A minibinder against a putative secreted protein from Streptomyces

The target is a putative secreted protein, or possibly one domain of it, from an unclassified Streptomyces. Its site centres on an exposed strand rich in basic residues, with a hydrophobic patch and a charged loop nearby.

Target sequence: MAFSLVAAMSLAVASCGGGGDGDSGKESTSSSPAATREDRPSSPAAQPSSEESGDAVLAEVKGGQELDLKITSAQRDAAGFVTVSGTVTNGSGNAWTAADWRGDERELRDNGGSIAGASLVDGGAKKRYLVLRDTQGRCLCTRFVGGVNPGATTDWFAQFPAPPASTKKVTFQVGSMPPAEIPLSEAQ

Starting sequence of the 66-residue binder: EEFNEIFAYIDKNGNLWLGVGDDDTYEMYFFEIETAEEAVALYDDIIANPEKYPELEDIKSLKALR

Here is the predicted structure of the unmutated complex.
């Protein structure tokens, strides 16, 4: 089975569709009759189902800037991580950029406007679990691109190394928010 | 109150690594682990058995925990 790249197929013949080469401003006349444009995109319901917003709340804390942080899931997964998920609501009249939620880790400084500064604390064992990161210094966590508008609610997640199975609850910390105690669920 | 800070890295192949380092010197050592749960066990072994990890002997943050 040769991996010969016989890419020189006859298809190149039809590549001469230069009719739309003036793309720097004329692209709006695309003849695709938007029958499936964003008009019908995955948003015929337009809004996510409210059922997904109705998940159980493991903890809720309120912070400065009228922030309301809810944690809705904290599960060990099959890969041996804990994924913590929840929402944040900006109850203020100003956009919130999450500037202080990135934390102070030098390695994660390029994760501006993210939840990279979150941690899980096991006070009994004197251990603090920091957000998982890749080798390029990117967190495995949510970045709030464009911030959170006044009155808006945004989902977030962060992944952490799993504490030992004997650790049944931890304290979640991020930025200047009050600490939130949450149980850890087993996968299954 | 000093907390042991546990952090792990994922590489491009999905492999996990425990990072052990000293904030003052920026020295970082990486130990491949098979599961994230092993990170805590490996860290505890490093603290309890310093002779098994001679490359870490001079890391100040570990000395404070011993």
């Amino acid at each position: 089975m040769a991996f010969s790249l016989v890419a020189a197929m006859s298809l190149a013949v039809a590549s001469c569709g230069g009719g739309g080469d003036g793309d720097s401003g004329k692209e709006s006349t695309s003849s695709s009759p938007a029958a499936t444009r964003e008009d019908r995109p995955s948003s015929p319901a337009a809004q996510p189902s409210s059922e997904e917003s109705g998940d159980a709340v493991l903890a809720e804390v309120k912070g400065g800037q009228e922030l309301d942080l809810k944690i809705t899931s904290a599960q060990r997964d099959a890969a041996g991580f804990v994924t913590v998920s929840g929402t944040v609501t900006n109850g203020s009249g100003n956009a919130w950029t999450a500037a202080d939620w990135r934390g102070d880790e030098r390695e994660l400084r390029d994760n501006g406007g993210s939840i990279a500064g979150a941690s899980l604390v096991d006070g009994g064992a004197k251990k603090r679990y920091l957000v998982l990161r890749d080798t390029q210094g990117r967190c495995l966590c949510t970045r709030f691109v464009g911030g959170v508008n006044p009155g808006a609610t945004t989902d977030w997640f962060a992944q952490f190394p799993a504490p030992p199975a004997s650790t049944k609850k931890v304290t979640f910390q991020v930025g200047s928010m009050p600490p939130a105690e949450i149980p850890l669920s087993e996968a299954q | 109150e000093e907390f042991n800070e546990i952090f792990a890295y994922i590489d491009k192949n999905g492999n996990l690594w425990l990072g052990v380092g000293d904030d003052d010197t920026y020295e970082m050592y990486f130990f491949e682990i098979e599961t994230a749960e092993e990170a805590v066990a490996l860290y505890d072994d490093i603290i309890a058995n310093p002779e098994k990890y001679p490359e870490l002997e001079d890391i100040k943050s570990l000395k404070a925990l011993r």

The binder's first strand forms backbone hydrogen bonds along the target from Lys126 to Thr135, while its first helix covers target Phe81, Tyr129 and Pro161. Every structure and binding outcome here comes from computation rather than experiment. Each round makes substitutions in the template, the best design so far.

Round 1. E37D shortens binder Glu37, a helix residue that grazes target Gly80 and Ala162. Predicted binding is worse than the template's, and the substitution is dropped. The variant cannot be placed reliably on the target, and the faint original contacts do not explain why.

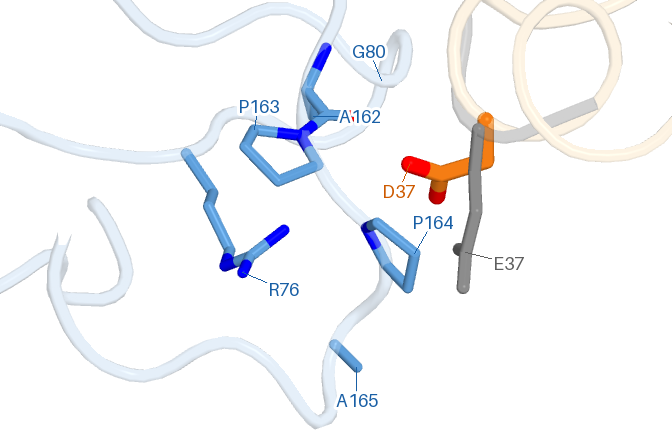
E37D near target Gly80, Ala162 and Pro164, with the old side chain gray, the new one orange and target residues blue. The close-ups each come from a single predicted structure, whose polar contacts are dashed; only those that persist from model to model count as bonds in the text.

Round 2. F3L replaces binder Phe3, a loop residue resting against target Val121, Gly123, Lys126 and Lys127. Predicted affinity falls sharply, so the template stands. No dependable binding arrangement emerges. Leucine is also hydrophobic, which suggests that this surface needs the breadth of an aromatic ring.

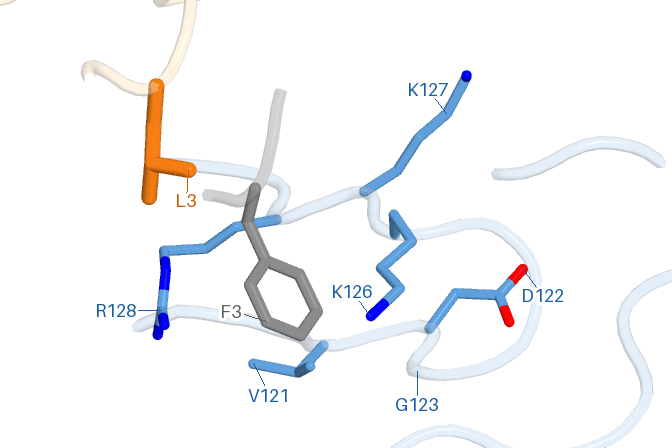
F3L, laid onto the earlier design's pose, beside target Val121, Gly123, Lys126 and Lys127.

Round 3. N4K puts a positive charge at binder Asn4, whose backbone pairs with target Lys126 and Arg128. The variant is expected to lose much of its affinity and is set aside. Its position on the target is uncertain, but repulsion from this run of basic residues is a likely cause.

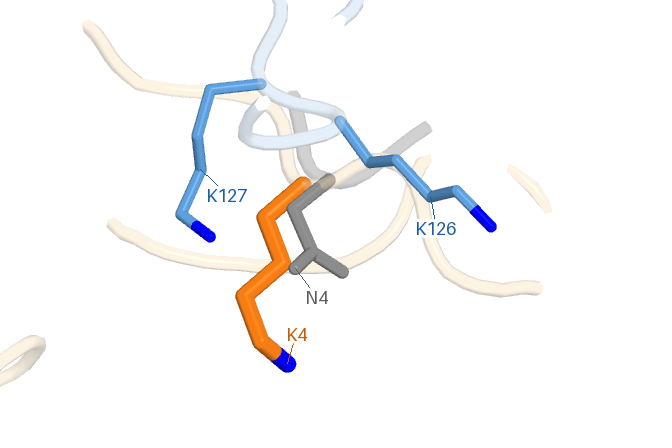
N4K beside target Lys126 and Lys127.

Round 4. A8I enlarges Ala8 in the binder's first strand, where it makes a backbone hydrogen bond with target Arg133. The computed verdict is an improved binder, which becomes the template. Ile8 keeps that bond and nestles against target Phe81, Leu132 and Pro161, probably filling hydrophobic space that alanine leaves open. The binder also shifts, its Glu5 gaining a salt bridge to target Arg128 and its Asp23 meeting target Arg106.

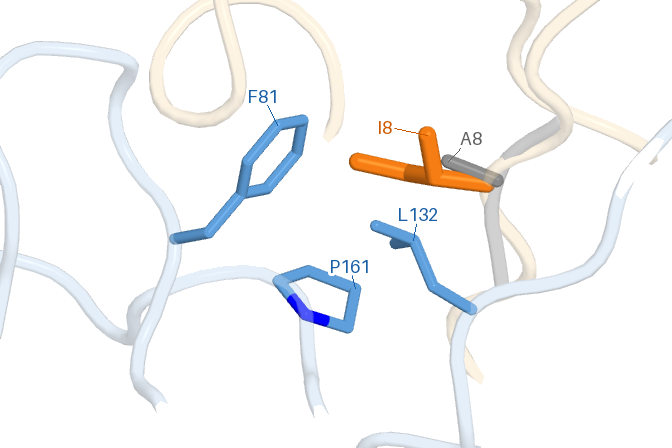
A8I among target Phe81, Leu132 and Pro161, with the old binder laid onto the new pose.

Round 5. E5Q neutralizes binder Glu5, a strand residue that lies against target Leu130 and forms a salt bridge with Arg128. The modelled variant seems to bind less strongly than the template and is discarded. Gln5 still touches Arg128 but loses the bridge and the Leu130 contact, suggesting that the charge helps seat the strand. As the binder moves, its Glu1 pairs with target Lys126, while its Ile8 loses the backbone bond to Arg133 and its Asp23 leaves Arg106.

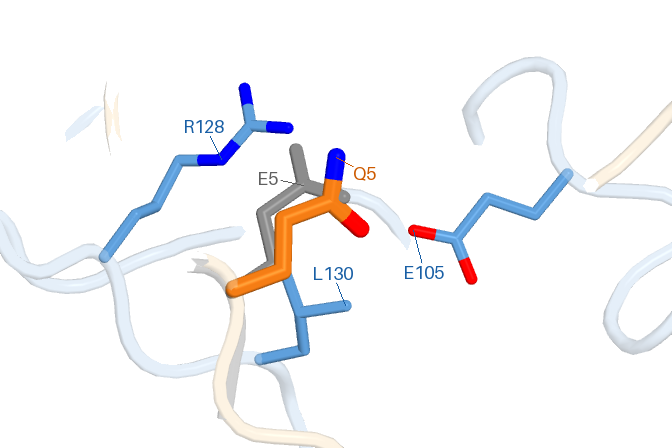
E5Q with target Glu105, Arg128 and Leu130.

Round 6. I6F introduces a ring at binder Ile6, which pairs through its backbone with target Arg128 and Leu130 and presses against Tyr129 and Pro161. This binder is predicted to engage far less tightly than the template, so isoleucine stays. No convincing complex results, perhaps because the ring crowds the space beside the paired strands.

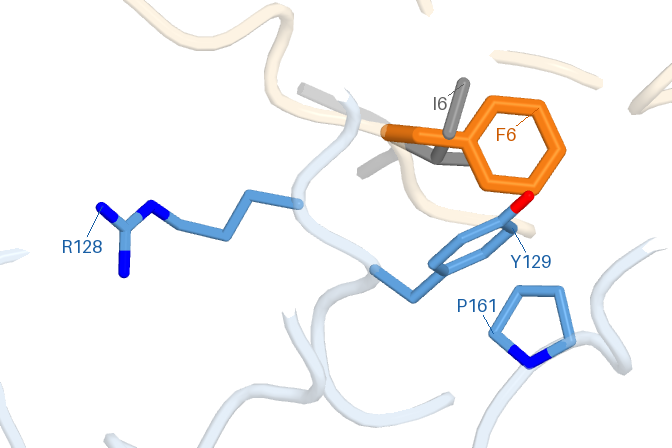
I6F with target Arg128, Tyr129 and Pro161.

Round 7. D44E lengthens binder Asp44, a helix residue salt-bridged to target Lys127. Computed binding is much worse than the template's, and aspartate is retained. The variant has no well-defined placement. Since the charge is unchanged, the side chain's reach or its fit within the binder may be what matters.

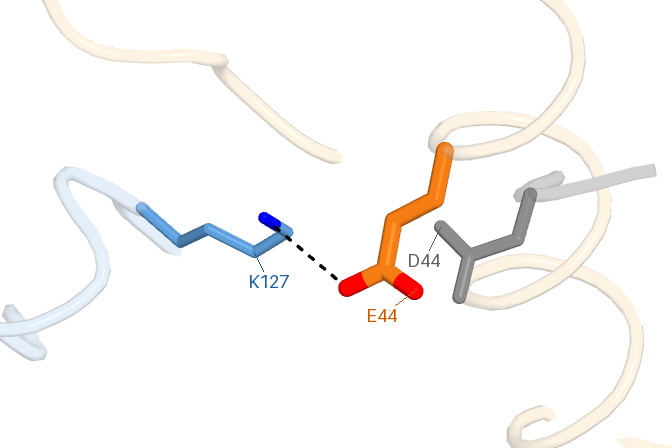
D44E beside target Lys127.

Round 8. E55W places a large aromatic group at binder Glu55, a loop residue with no lasting target contact. Predicted affinity goes down, and the template is unchanged. Trp55 finds no steady partner either, while the binder shifts and its Asp23 parts from target Arg106. The effect appears indirect, and the contacts at position 55 do not explain it.

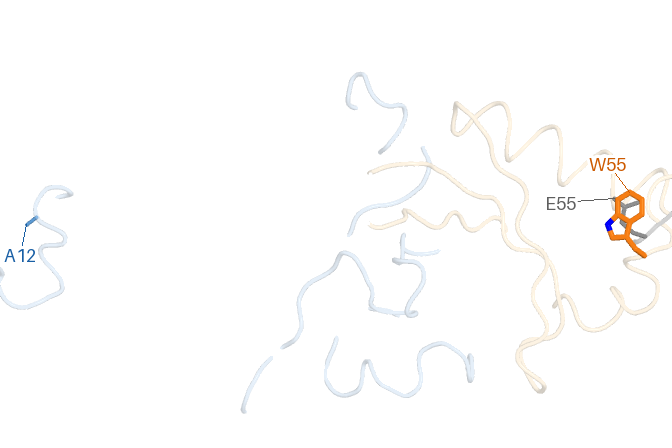
E55W with target Ala12.

Round 9. I6V+Y9W alters the binder's first strand at Ile6, which contacts target Tyr129 and Pro161, and at Tyr9, which hydrogen-bonds to target Glu107 and leans on Arg133. The variant is expected to suffer a large loss of affinity and is not kept. Its contacts cannot be assigned with confidence. Valine may underfill its space or tryptophan may be too bulky, but the two effects cannot be separated.

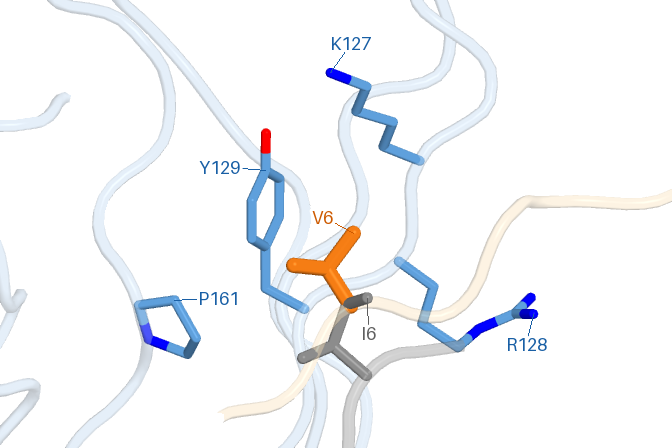
I6V with target Lys127, Arg128, Tyr129 and Pro161.

Round 10. K12E reverses the charge of binder Lys12, a loop residue that only brushes target Thr135. The predicted verdict is a severely impaired binder, so lysine remains. No reliable bound arrangement is found, and so slight a contact does not account for the size of the loss.

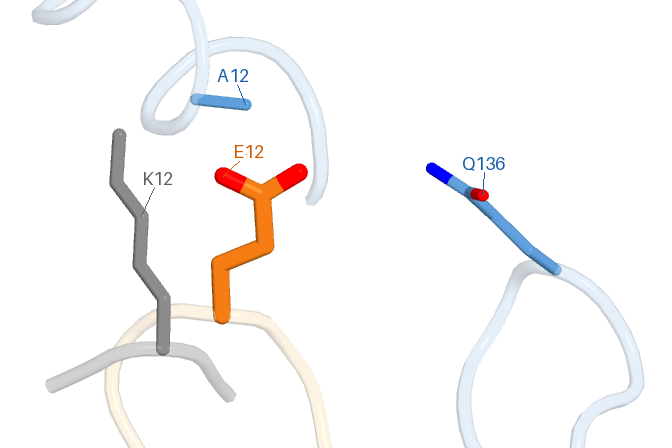
K12E with target Ala12 and Gln136.

Round 11. F7S+E37D replaces binder Phe7, a strand residue lying on target Leu130, and shortens binder Glu37, which skims target Gly80. The modelled variant appears to bind more strongly than the template, and both substitutions are carried forward. Ser7 lightly touches target Leu130 and Arg133, Asp37 just reaches Ala162, and binder Ile10 loses contact with Leu132. These contacts do not explain the gain. E37D alone is unfavorable in round 1, but on a different template, so neither substitution can take sole credit.

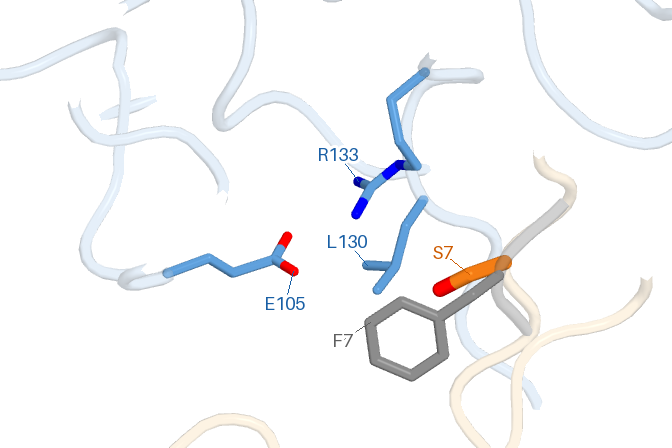
F7S with target Glu105, Leu130 and Arg133.

Round 12. F3K+E5I changes binder Phe3, which covers target Val121, Gly123 and Lys126 through Arg128, and binder Glu5, which touches Leu130 and bridges to Arg128. This binder is predicted to hold the target far less tightly than the template does, and both substitutions are dropped. Its placement is unresolved. Losing the ring, losing the salt bridge and adding positive charge beside a basic strand could all contribute, in keeping with earlier rounds.

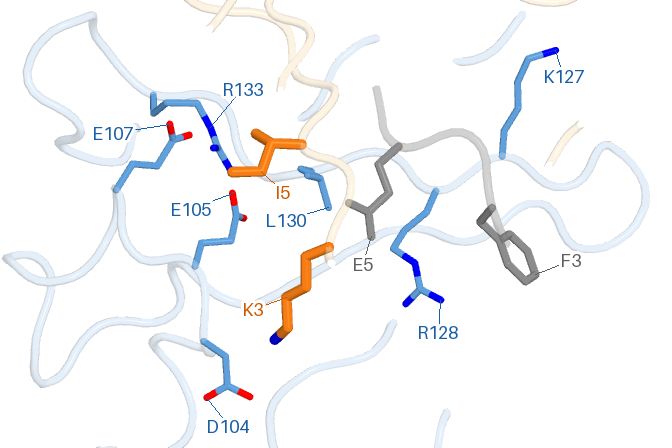
F3K+E5I, laid onto the earlier design's pose, with target residues including Glu105, Lys127, Arg128 and Leu130.

Round 13. N4E puts a negative charge at binder Asn4, which pairs with the backbone of target Lys126 and Arg128 and now touches Lys127. Predicted binding is better than the template's, and the variant takes its place. Glu4 keeps those contacts and adds a salt bridge to Lys127. Binder Ser7 settles onto target Leu130 and binder Val40 onto Tyr129, while Ile8 leaves Leu132. Given the opposite result with lysine, charge complementarity is the likely reason.

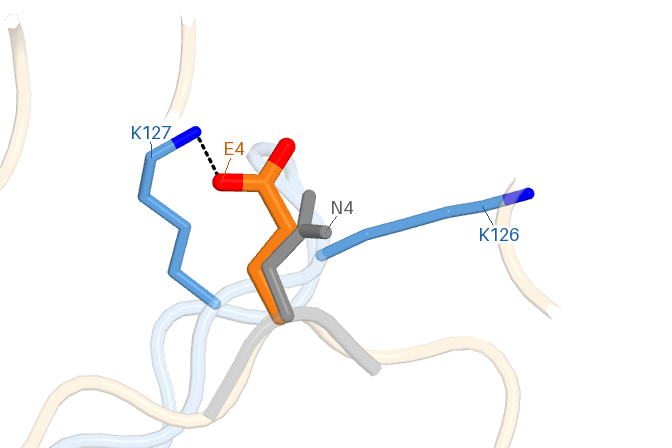
N4E beside target Lys126 and Lys127, with the old binder laid onto the new pose.

Round 14. D23E+Y29I lengthens binder Asp23 and replaces binder Tyr29, a third-strand residue that grazes target Val6. Asp23, in a loop, hydrogen-bonds to the backbone of target Arg106 and Glu107, close to the like charges of Glu105 and Glu107. Predicted affinity declines, and the template stands. The binder shifts, and neither new residue holds a steady contact. The lost hydrogen bonds may outweigh any relief of repulsion, although Y29I could also be responsible.

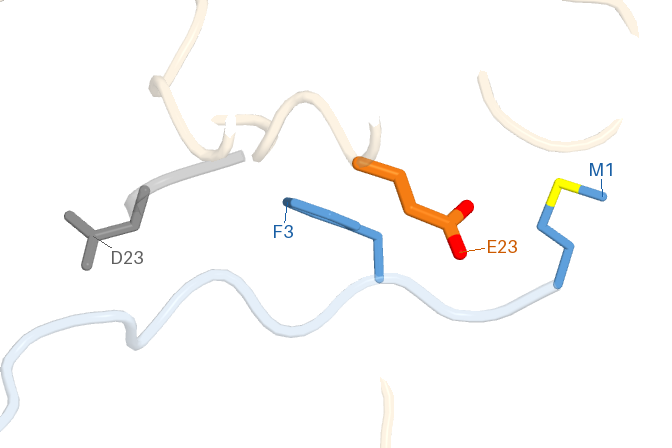
D23E with the target's Met1 and Phe3, the old binder laid onto the new pose.

Round 15. I8A restores alanine at binder Ile8, which sits against target Phe81 and Pro161 and bonds to the backbone of Arg133. The variant is expected to lose a great deal of affinity, so isoleucine stays. Ala8 retains the backbone bond and Pro161 but no longer reaches Phe81. The binder moves, its Glu4 no longer lying against target Lys127 and its Asp23 losing the hydrogen bond to Glu107. As in round 4, hydrophobic bulk here seems to steady the wider interface.

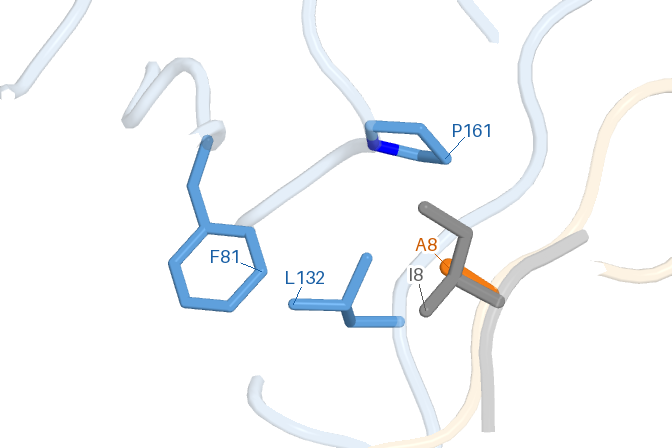
I8A among target Phe81, Leu132 and Pro161.

The best design is the template from round 13, carrying N4E+F7S+A8I+E37D. It is predicted to bind far better than the starting design, and its interface is modelled with confidence.

Final sequence: EEFEEISIYIDKNGNLWLGVGDDDTYEMYFFEIETADEAVALYDDIIANPEKYPELEDIKSLKALR

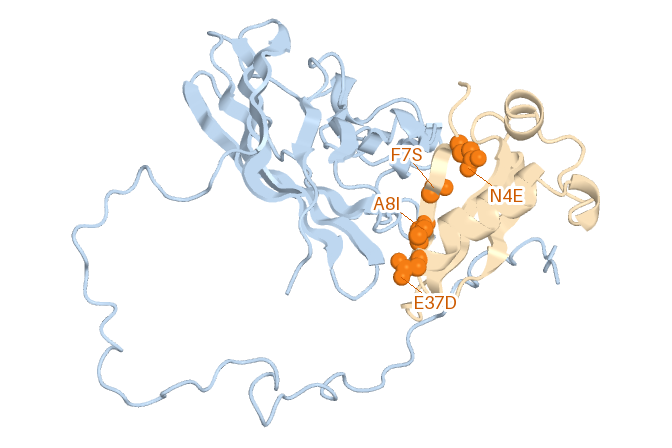
The final complex, with the target pale blue, the binder pale orange and side chains that differ from the start as orange spheres.

The predictions favor a binder strand whose positions 4, 6, 8 and 10 pair with the target backbone between Lys126 and Thr135. Glutamates at binder positions 4 and 5 complement target Lys127 and Arg128, and isoleucines at 6 and 8 fit the patch formed by target Phe81, Tyr129 and Pro161. Position 7 can be as small as serine, at least alongside Asp37.

Around that strand, the models favor phenylalanine at binder position 3 and the short acid Asp44 opposite target Lys127. Binder Leu16, Ala36 and Val40 extend the hydrophobic cover, while Tyr9, Asp23 and Tyr26 meet the target's charged loop, though none of these is varied alone. The predictions argue against positive charge at binder position 4, glutamine at 5, a bulky ring at 6 and alanine at 8. They also counsel care with conservative changes such as F3L and D44E, and with peripheral ones such as K12E and E55W.